The target is an MmcQ/YjbR family DNA-binding protein from Amycolatopsis, and the sequence used may be a single domain of it. The binder is a nanobody of 121 residues.

Target sequence: MLEPAEVRRIAMALPEVTEAGEGTTPCFQVRRRTFAALVADGTRAHLHLKEADVRAAVEEDPAVFSGQIRQRRLLLEVDLATVDPELFRGLTERAWAWRAPRRLADAGGR

Starting nanobody: QVQLVESGGGLVQAGGSLRLSCAASGRTLIFANIGWFRQAPGKEREFVAVVSWDDGSTDYAHSVKGRFTISRDNAKNTVYLQMNSLKPEDTAVYYCAVNYSGSSREPYQYWGQGTQVTVSS

Here is the predicted structure of the unmutated complex.
Amino acid sequence: MLEPAEVRRIAMALPEVTEAGEGTTPCFQVRRRTFAALVADGTRAHLHLKEADVRAAVEEDPAVFSGQIRQRRLLLEVDLATVDPELFRGLTERAWAWRAPRRLADAGGR
Amino acid sequence: QVQLVESGGGLVQAGGSLRLSCAASGRTLIFANIGWFRQAPGKEREFVAVVSWDDGSTDYAHSVKGRFTISRDNAKNTVYLQMNSLKPEDTAVYYCAVNYSGSSREPYQYWGQGTQVTVSS
């Protein structure tokens, strides 16, 4: 189980991340692009990933992951009560790398 | 949650070959960096080889480059280490390890129990 505070620590540990929004539903941005957000009063998270990665996660574990359409984009929704914390951390890093400027993502040691 | 089981170790003469397998259960390897590490008696565990999740790129320790090949079969949830031209200094317990981080150089979170490789002269 991941608490909202741990989700925040994971996201804020990445380079050049800023937090926007208030309460239990903040979003996390790199250079003003959202890559992660807490939703549903902090019980779920949205990750901005490539469509192929969203589909792969949902196929792997549909009890933990689902696809969400927002503004014509497919996002990964994650059940924070059941997700493997290390897998969540890794997916959050992938979301950041996809949204970050290419030079910043390359310097992050991928 | 991820369980890793290595197999394929054993005794082999110098110059011989072995193929190690690492089978994963519990979680898929599709988002994982997968590495092989080894530890000889009285020495620290050392990196051998890695295959990255993002593009399937591989990297090797200098001591094994050109002799060892890492590969993965995601459909079988299995990673392989083909070891050719084995030398007595390759004698060690070999460990498969997985991390889900964005970097294959970060600490690995899930480890197998190891398989012994012994290379006789």

The site is mostly helical. It includes target residues D53, A56, A57 and E60 in one stretch and E86, L87, R89, G90, L91, E93 and R94 in another, with D61, D84 and R110 in loops. Numbering runs sequentially along each chain and follows no antibody scheme.

All structures and changes in binding described here are computer predictions, with no laboratory measurement behind them. Each design makes one or more replacements in the baseline, the best nanobody so far, and is compared with it.

## Design 1

Q: What happens when the starting nanobody takes D54->S in CDR2 and Y110->Q in CDR3?

A: The predicted effect is negative. In the baseline, binder D54 just grazes target R110, and binder Y110 forms a hydrogen bond with target D84. The replacements remove a negative charge near an arginine and exchange an aromatic ring for a flexible amide. The variant cannot be placed reliably on the target, so its contacts are unknown, and this design cannot separate the two replacements. Neither is kept.

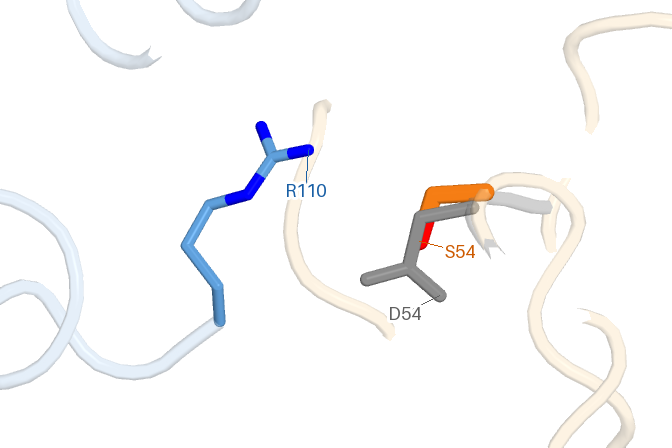
Binder D54->S near target R110, with the variant laid onto the earlier pose, the old side chain in gray, the new one in orange and target residues in blue. The close-ups each come from a single predicted structure, whose polar contacts are dashed; only those that persist from model to model count as bonds in the text.

## Design 2

Q: How does T28->S in CDR1 affect the nanobody?

A: It has a negative predicted effect. Binder T28 rests against target E60 and hydrogen bonds to it through the backbone. Serine keeps the hydroxyl and lacks only a methyl group, yet no dependable binding pose emerges. The contacts do not explain why so small a change matters. The baseline stays as it is.

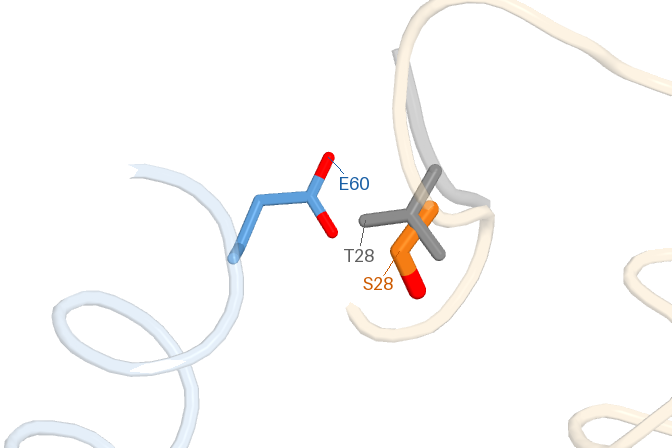
Binder T28->S, shown with target E60.

## Design 3

Q: What comes of combining T28->E and F31->V in CDR1 with S101->A in CDR3?

A: Together, their predicted effect is negative. In the baseline, binder T28 contacts target E60, and binder F31 lies against target D53, A57, L87, L91 and R94. Binder S101 only brushes target G90 and E93.

The variant's position is uncertain, so any explanation is an inference. Glutamate at 28 could repel target E60, valine may be too short to cover the surface that phenylalanine does, and alanine gives up a hydroxyl. None can be singled out, and all are dropped.

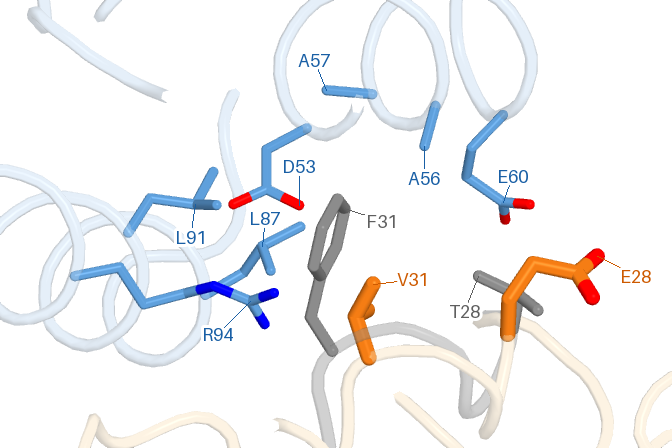
Binder F31->V and T28->E, with the variant laid onto the earlier pose, beside target D53, A56, A57, E60, L87, L91 and R94.

## Design 4

Q: What does D54->S do on its own?

A: The predicted effect is negative, and the variant has no reliable pose. This replacement is therefore enough to cause a setback like that of design 1, which leaves the effect of Y110->Q unresolved. Although binder D54 makes only faint contact with target R110, opposite charges attract at a distance. Its carboxylate may suit this arginine-bearing part of the site in a way that neutral serine cannot. D54 stays.

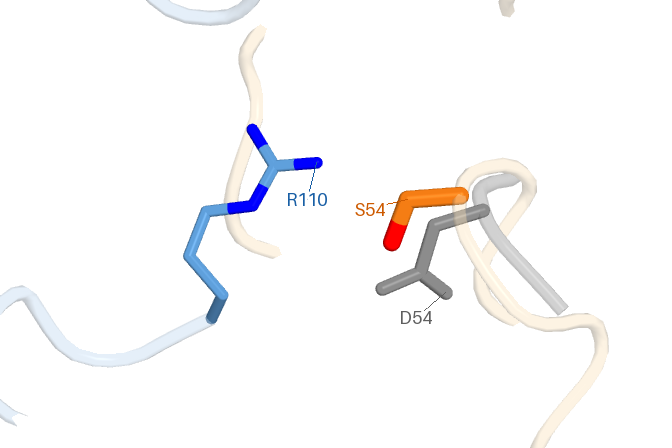
Binder D54->S alone, with the variant laid onto the earlier pose, near target R110.

## Design 5

Q: How does the nanobody fare with S101->E in CDR3?

A: Here the predicted effect is negative. Binder S101 lightly touches target G90 and E93, while the glutamate variant finds no convincing position on the target. A plausible reason is that the new carboxylate would sit near that of target E93 and be repelled. The starting nanobody remains the baseline.

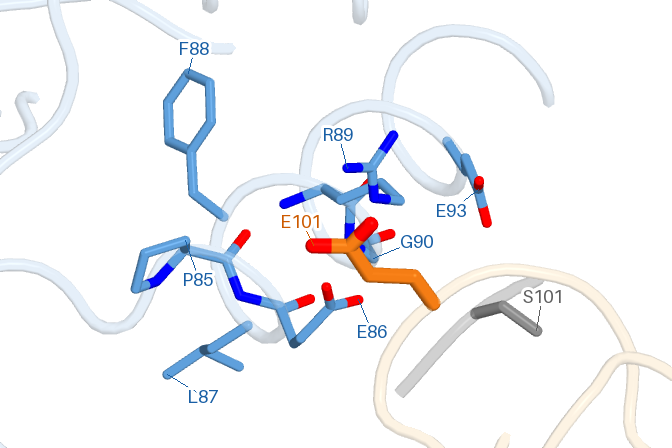
Binder S101->E, with the variant laid onto the earlier pose, beside target P85, E86, L87, F88, R89, G90 and E93.

## Design 6

Q: What follows from T28->G in CDR1?

A: The predicted effect is positive. Threonine had a backbone hydrogen bond and packing with target E60, whereas glycine only skims target E60 and L87. Elsewhere, binder Q1 comes to rest against target D84.

Lighter contact at position 28 does not itself explain a gain. Glycine can adopt backbone angles that are difficult for both threonine and serine, so it may let CDR1 settle more comfortably. T28->G enters the baseline.

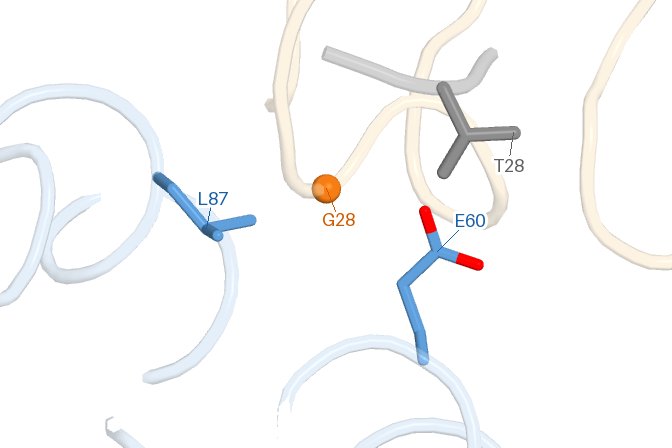
Binder T28->G beside target E60 and L87, with the old binder laid onto the new pose.

## Design 7

Q: What is the effect of R27->K in CDR1?

A: The predicted effect is neutral. Binder R27 lies against target D61 and forms a salt bridge with it, and lysine does both as well. Either long, positively charged side chain appears able to serve this aspartate. With no clear gain, the baseline keeps R27.

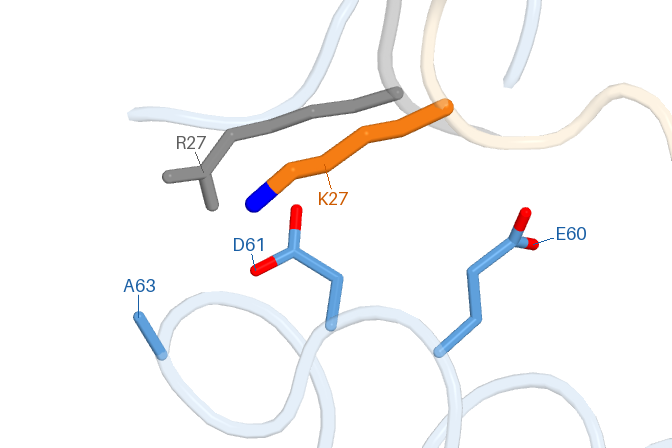
Binder R27->K, shown with target E60, D61 and A63.

## Design 8

Q: How does G28->P in CDR1 compare with the baseline?

A: Its predicted effect is strongly negative. Binder G28 makes slight contact with target E60 and L87, but with proline there is no trustworthy pose to examine. Proline restricts the backbone and has no amide hydrogen to donate. The result fits the idea that this position needs freedom to bend, since glycine outperforms every other residue tried here. G28 is retained.

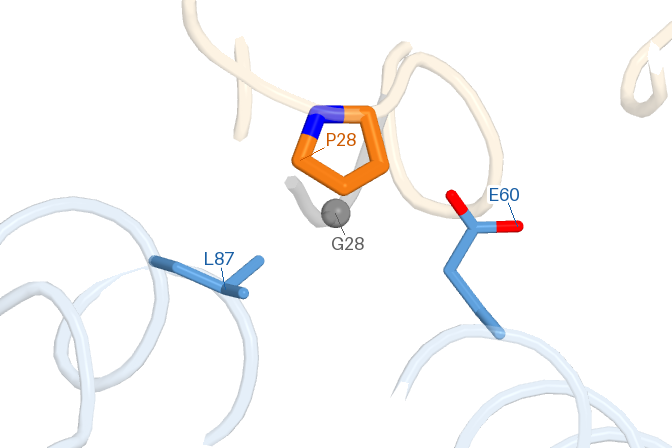
Binder G28->P, shown with target E60 and L87.

## Design 9

Q: What happens with F31->Y in CDR1?

A: A large negative effect is predicted. In the current baseline, binder F31 nestles against target A56, A57, L87 and L91, all nonpolar residues. Tyrosine adds a hydroxyl to the ring's tip, and the variant can no longer be positioned with confidence. The patch probably lacks either room for that group or a partner to hydrogen bond with it. F31 stays.

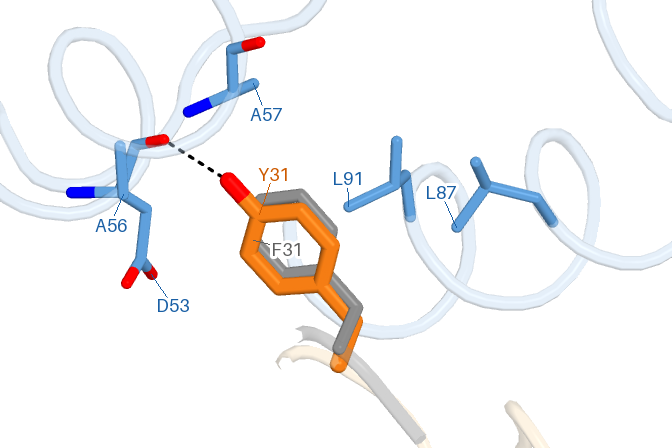
Binder F31->Y among target D53, A56, A57, L87 and L91.

## Design 10

Q: What does Q109->P in CDR3 bring?

A: The predicted effect is positive. Glutamine and proline both sit against target E86, and binder W53 loses its packing with target R94, so the contacts offer no clear reason for the gain. Proline may hold the end of CDR3 in a shape that suits the site. Q109->P is carried forward alongside T28->G.

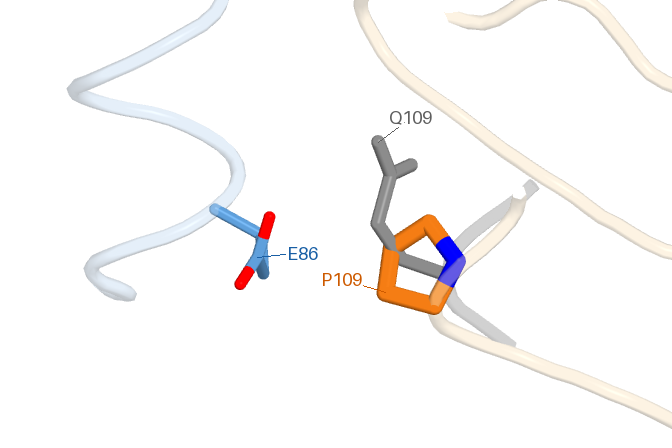
Binder Q109->P, shown with target E86.

## Design 11

Q: How does P109->Y at the same position turn out?

A: For this replacement, the predicted effect is negative. Tyrosine lies against target E86 just as proline does, and its larger ring gains no new partner. Because glutamine and tyrosine both make this contact and both trail proline, the advantage more likely comes from backbone shape than from touching E86. The baseline keeps P109.

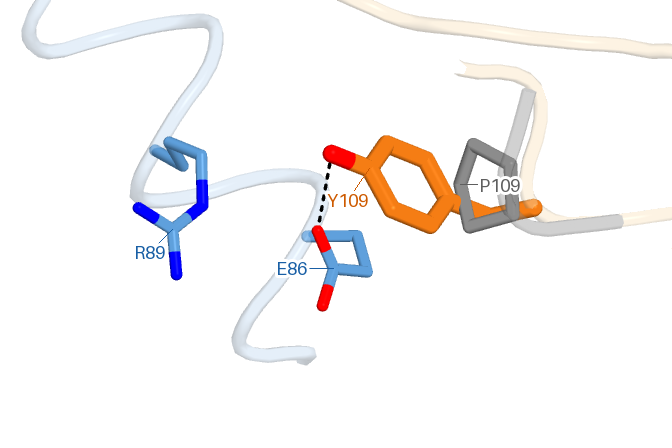
Binder P109->Y, shown with target E86 and R89.

## Design 12

Q: What results from S103->N in CDR3?

A: The predicted effect is essentially neutral. Binder S103 grazes G109 near the end of the target chain, and the larger asparagine packs against that glycine more fully. Chain ends are often mobile, which may be why closer contact there brings no evident benefit. The replacement is not adopted.

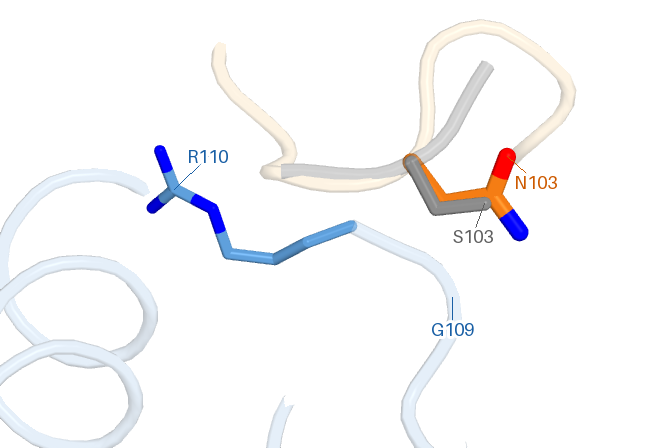
Binder S103->N, shown with target G109 and R110.

## Design 13

Q: What happens when S52->K in CDR2 is paired with S101->R in CDR3?

A: The pair has a positive predicted effect. Binder position 52 has no consistent target contact as either serine or lysine. Binder S101, which in this baseline hydrogen bonds to target E93, gives way to an arginine that forms a salt bridge with E93 and packs along both it and target R89.

The new arginine also brings its positive charge close to that of R89, a possible cost. The salt bridge is an appealing explanation for the gain, and it agrees with the negative result for glutamate at 101. Still, neither replacement is tested alone, so the credit belongs to the pair. Both join the baseline.

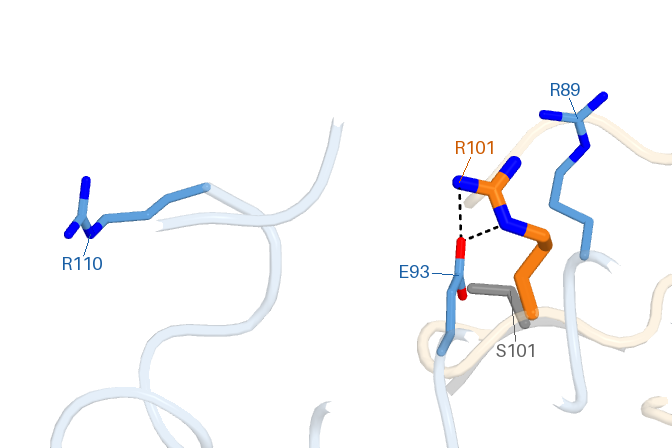
Binder S101->R, shown with target R89, E93 and R110.

## Design 14

Q: How does the nanobody respond to I30->S in CDR1?

A: The predicted effect comes out about neutral. Binder I30 presses against target A56 and E60. Serine gives up that packing and instead hydrogen bonds to E60 through both backbone and side chain. The polar contacts gained may roughly balance the packing lost. The baseline is unchanged.

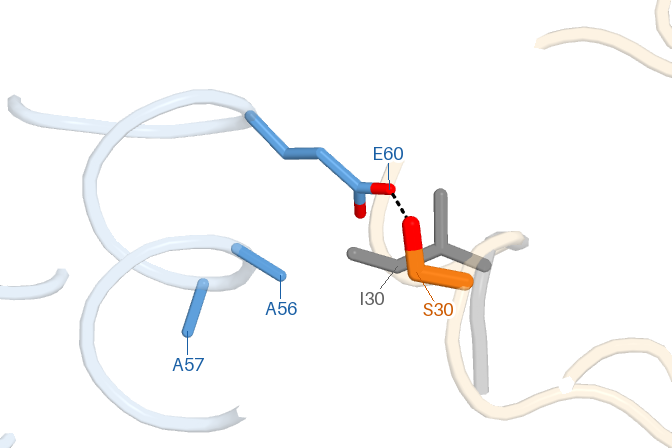
Binder I30->S, shown with target A56, A57 and E60.

## Design 15

Q: What is the outcome of F31->M in CDR1?

A: A negative effect is predicted. Binder F31 now spans target D53, A57, L87, L91 and R94, while methionine keeps only A57 and L87. Binder W53 regains contact with target R94, but that does not make up the difference. Taken with the tyrosine result, this suggests that the patch favors a broad, flat and fully nonpolar side chain. F31 remains.

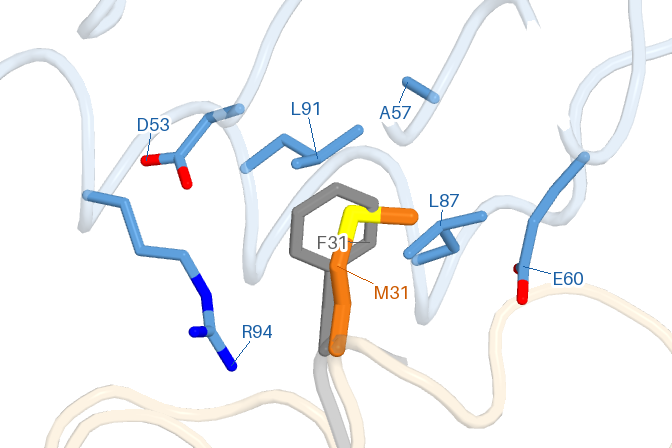
Binder F31->M among target D53, A57, E60, L87, L91 and R94.

## Design 16

Q: What do I30->S and I34->V in CDR1 do together with S104->P in CDR3?

A: The predicted effect is strongly positive. Binder S30 again trades packing on target A56 and E60 for hydrogen bonds to E60. Binder positions 34 and 104 make no lasting target contact before or after. Elsewhere, binder Y110 gains packing on target D84, and binder R27 stops packing on target D61 but keeps its salt bridge.

Since I30->S alone is neutral on this same baseline, the gain appears to need I34->V, S104->P or some combination of the replacements. Valine might adjust the support beneath CDR1, and proline might stiffen CDR3, but the contacts cannot settle this. All three are kept.

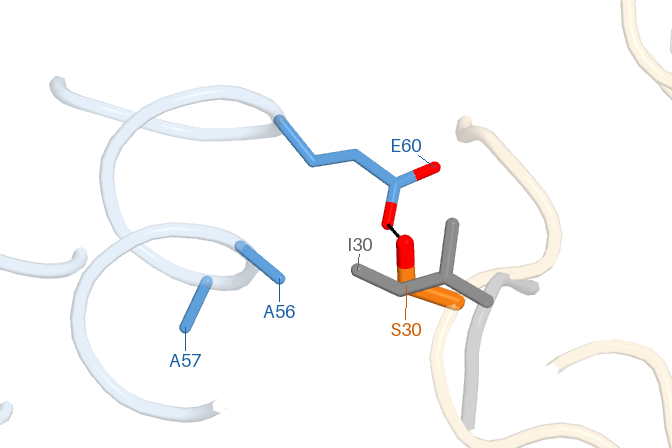
Binder I30->S in the combined design, shown with target A56, A57 and E60.

## The final nanobody

Design 16 is the best overall, with a confidently modelled interface and a large predicted improvement over the start. It carries T28->G, I30->S, I34->V, S52->K, S101->R, S104->P and Q109->P.

Final sequence: QVQLVESGGGLVQAGGSLRLSCAASGRGLSFANVGWFRQAPGKEREFVAVVKWDDGSTDYAHSVKGRFTISRDNAKNTVYLQMNSLKPEDTAVYYCAVNYRGSPREPYPYWGQGTQVTVSS

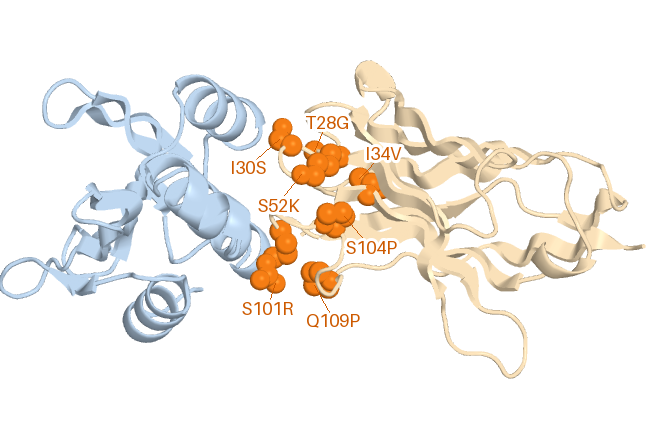
The final complex, with the target in pale blue, the binder in pale orange and the side chains that differ from the start as orange spheres.

## What this target wants

The predictions favor a nonpolar anchor surrounded by matched charges. Phenylalanine at binder position 31 covers target A57, L87 and L91 and reaches D53 and R94. Beside it, CDR1 does best with glycine at 28, and in the final model binder G28, L29 and S30 all make backbone hydrogen bonds to target E60, with the serine side chain contributing too.

Around this anchor, the models favor arginine or lysine at binder 27 for target D61, and aspartate at binder 54, which ends in a salt bridge with target R94. Arginine at binder 101 pairs with target E93, though its benefit is seen only together with K52. Along CDR3, proline is preferred at binder 109 against target E86. Binder Y100 packs on target E86 and L87, and binder Y110 engages target D84 and E86, although neither tyrosine is tested alone. Binder V34 and P104 are worth keeping with S30, even without steady target contacts.

The predictions argue against tyrosine or methionine at binder 31, serine or proline at 28, serine at 54, glutamate at 101 and tyrosine at 109. They also suggest that added contact alone is a poor guide at this site, where the shape of the binder's loops may matter as much as what they touch.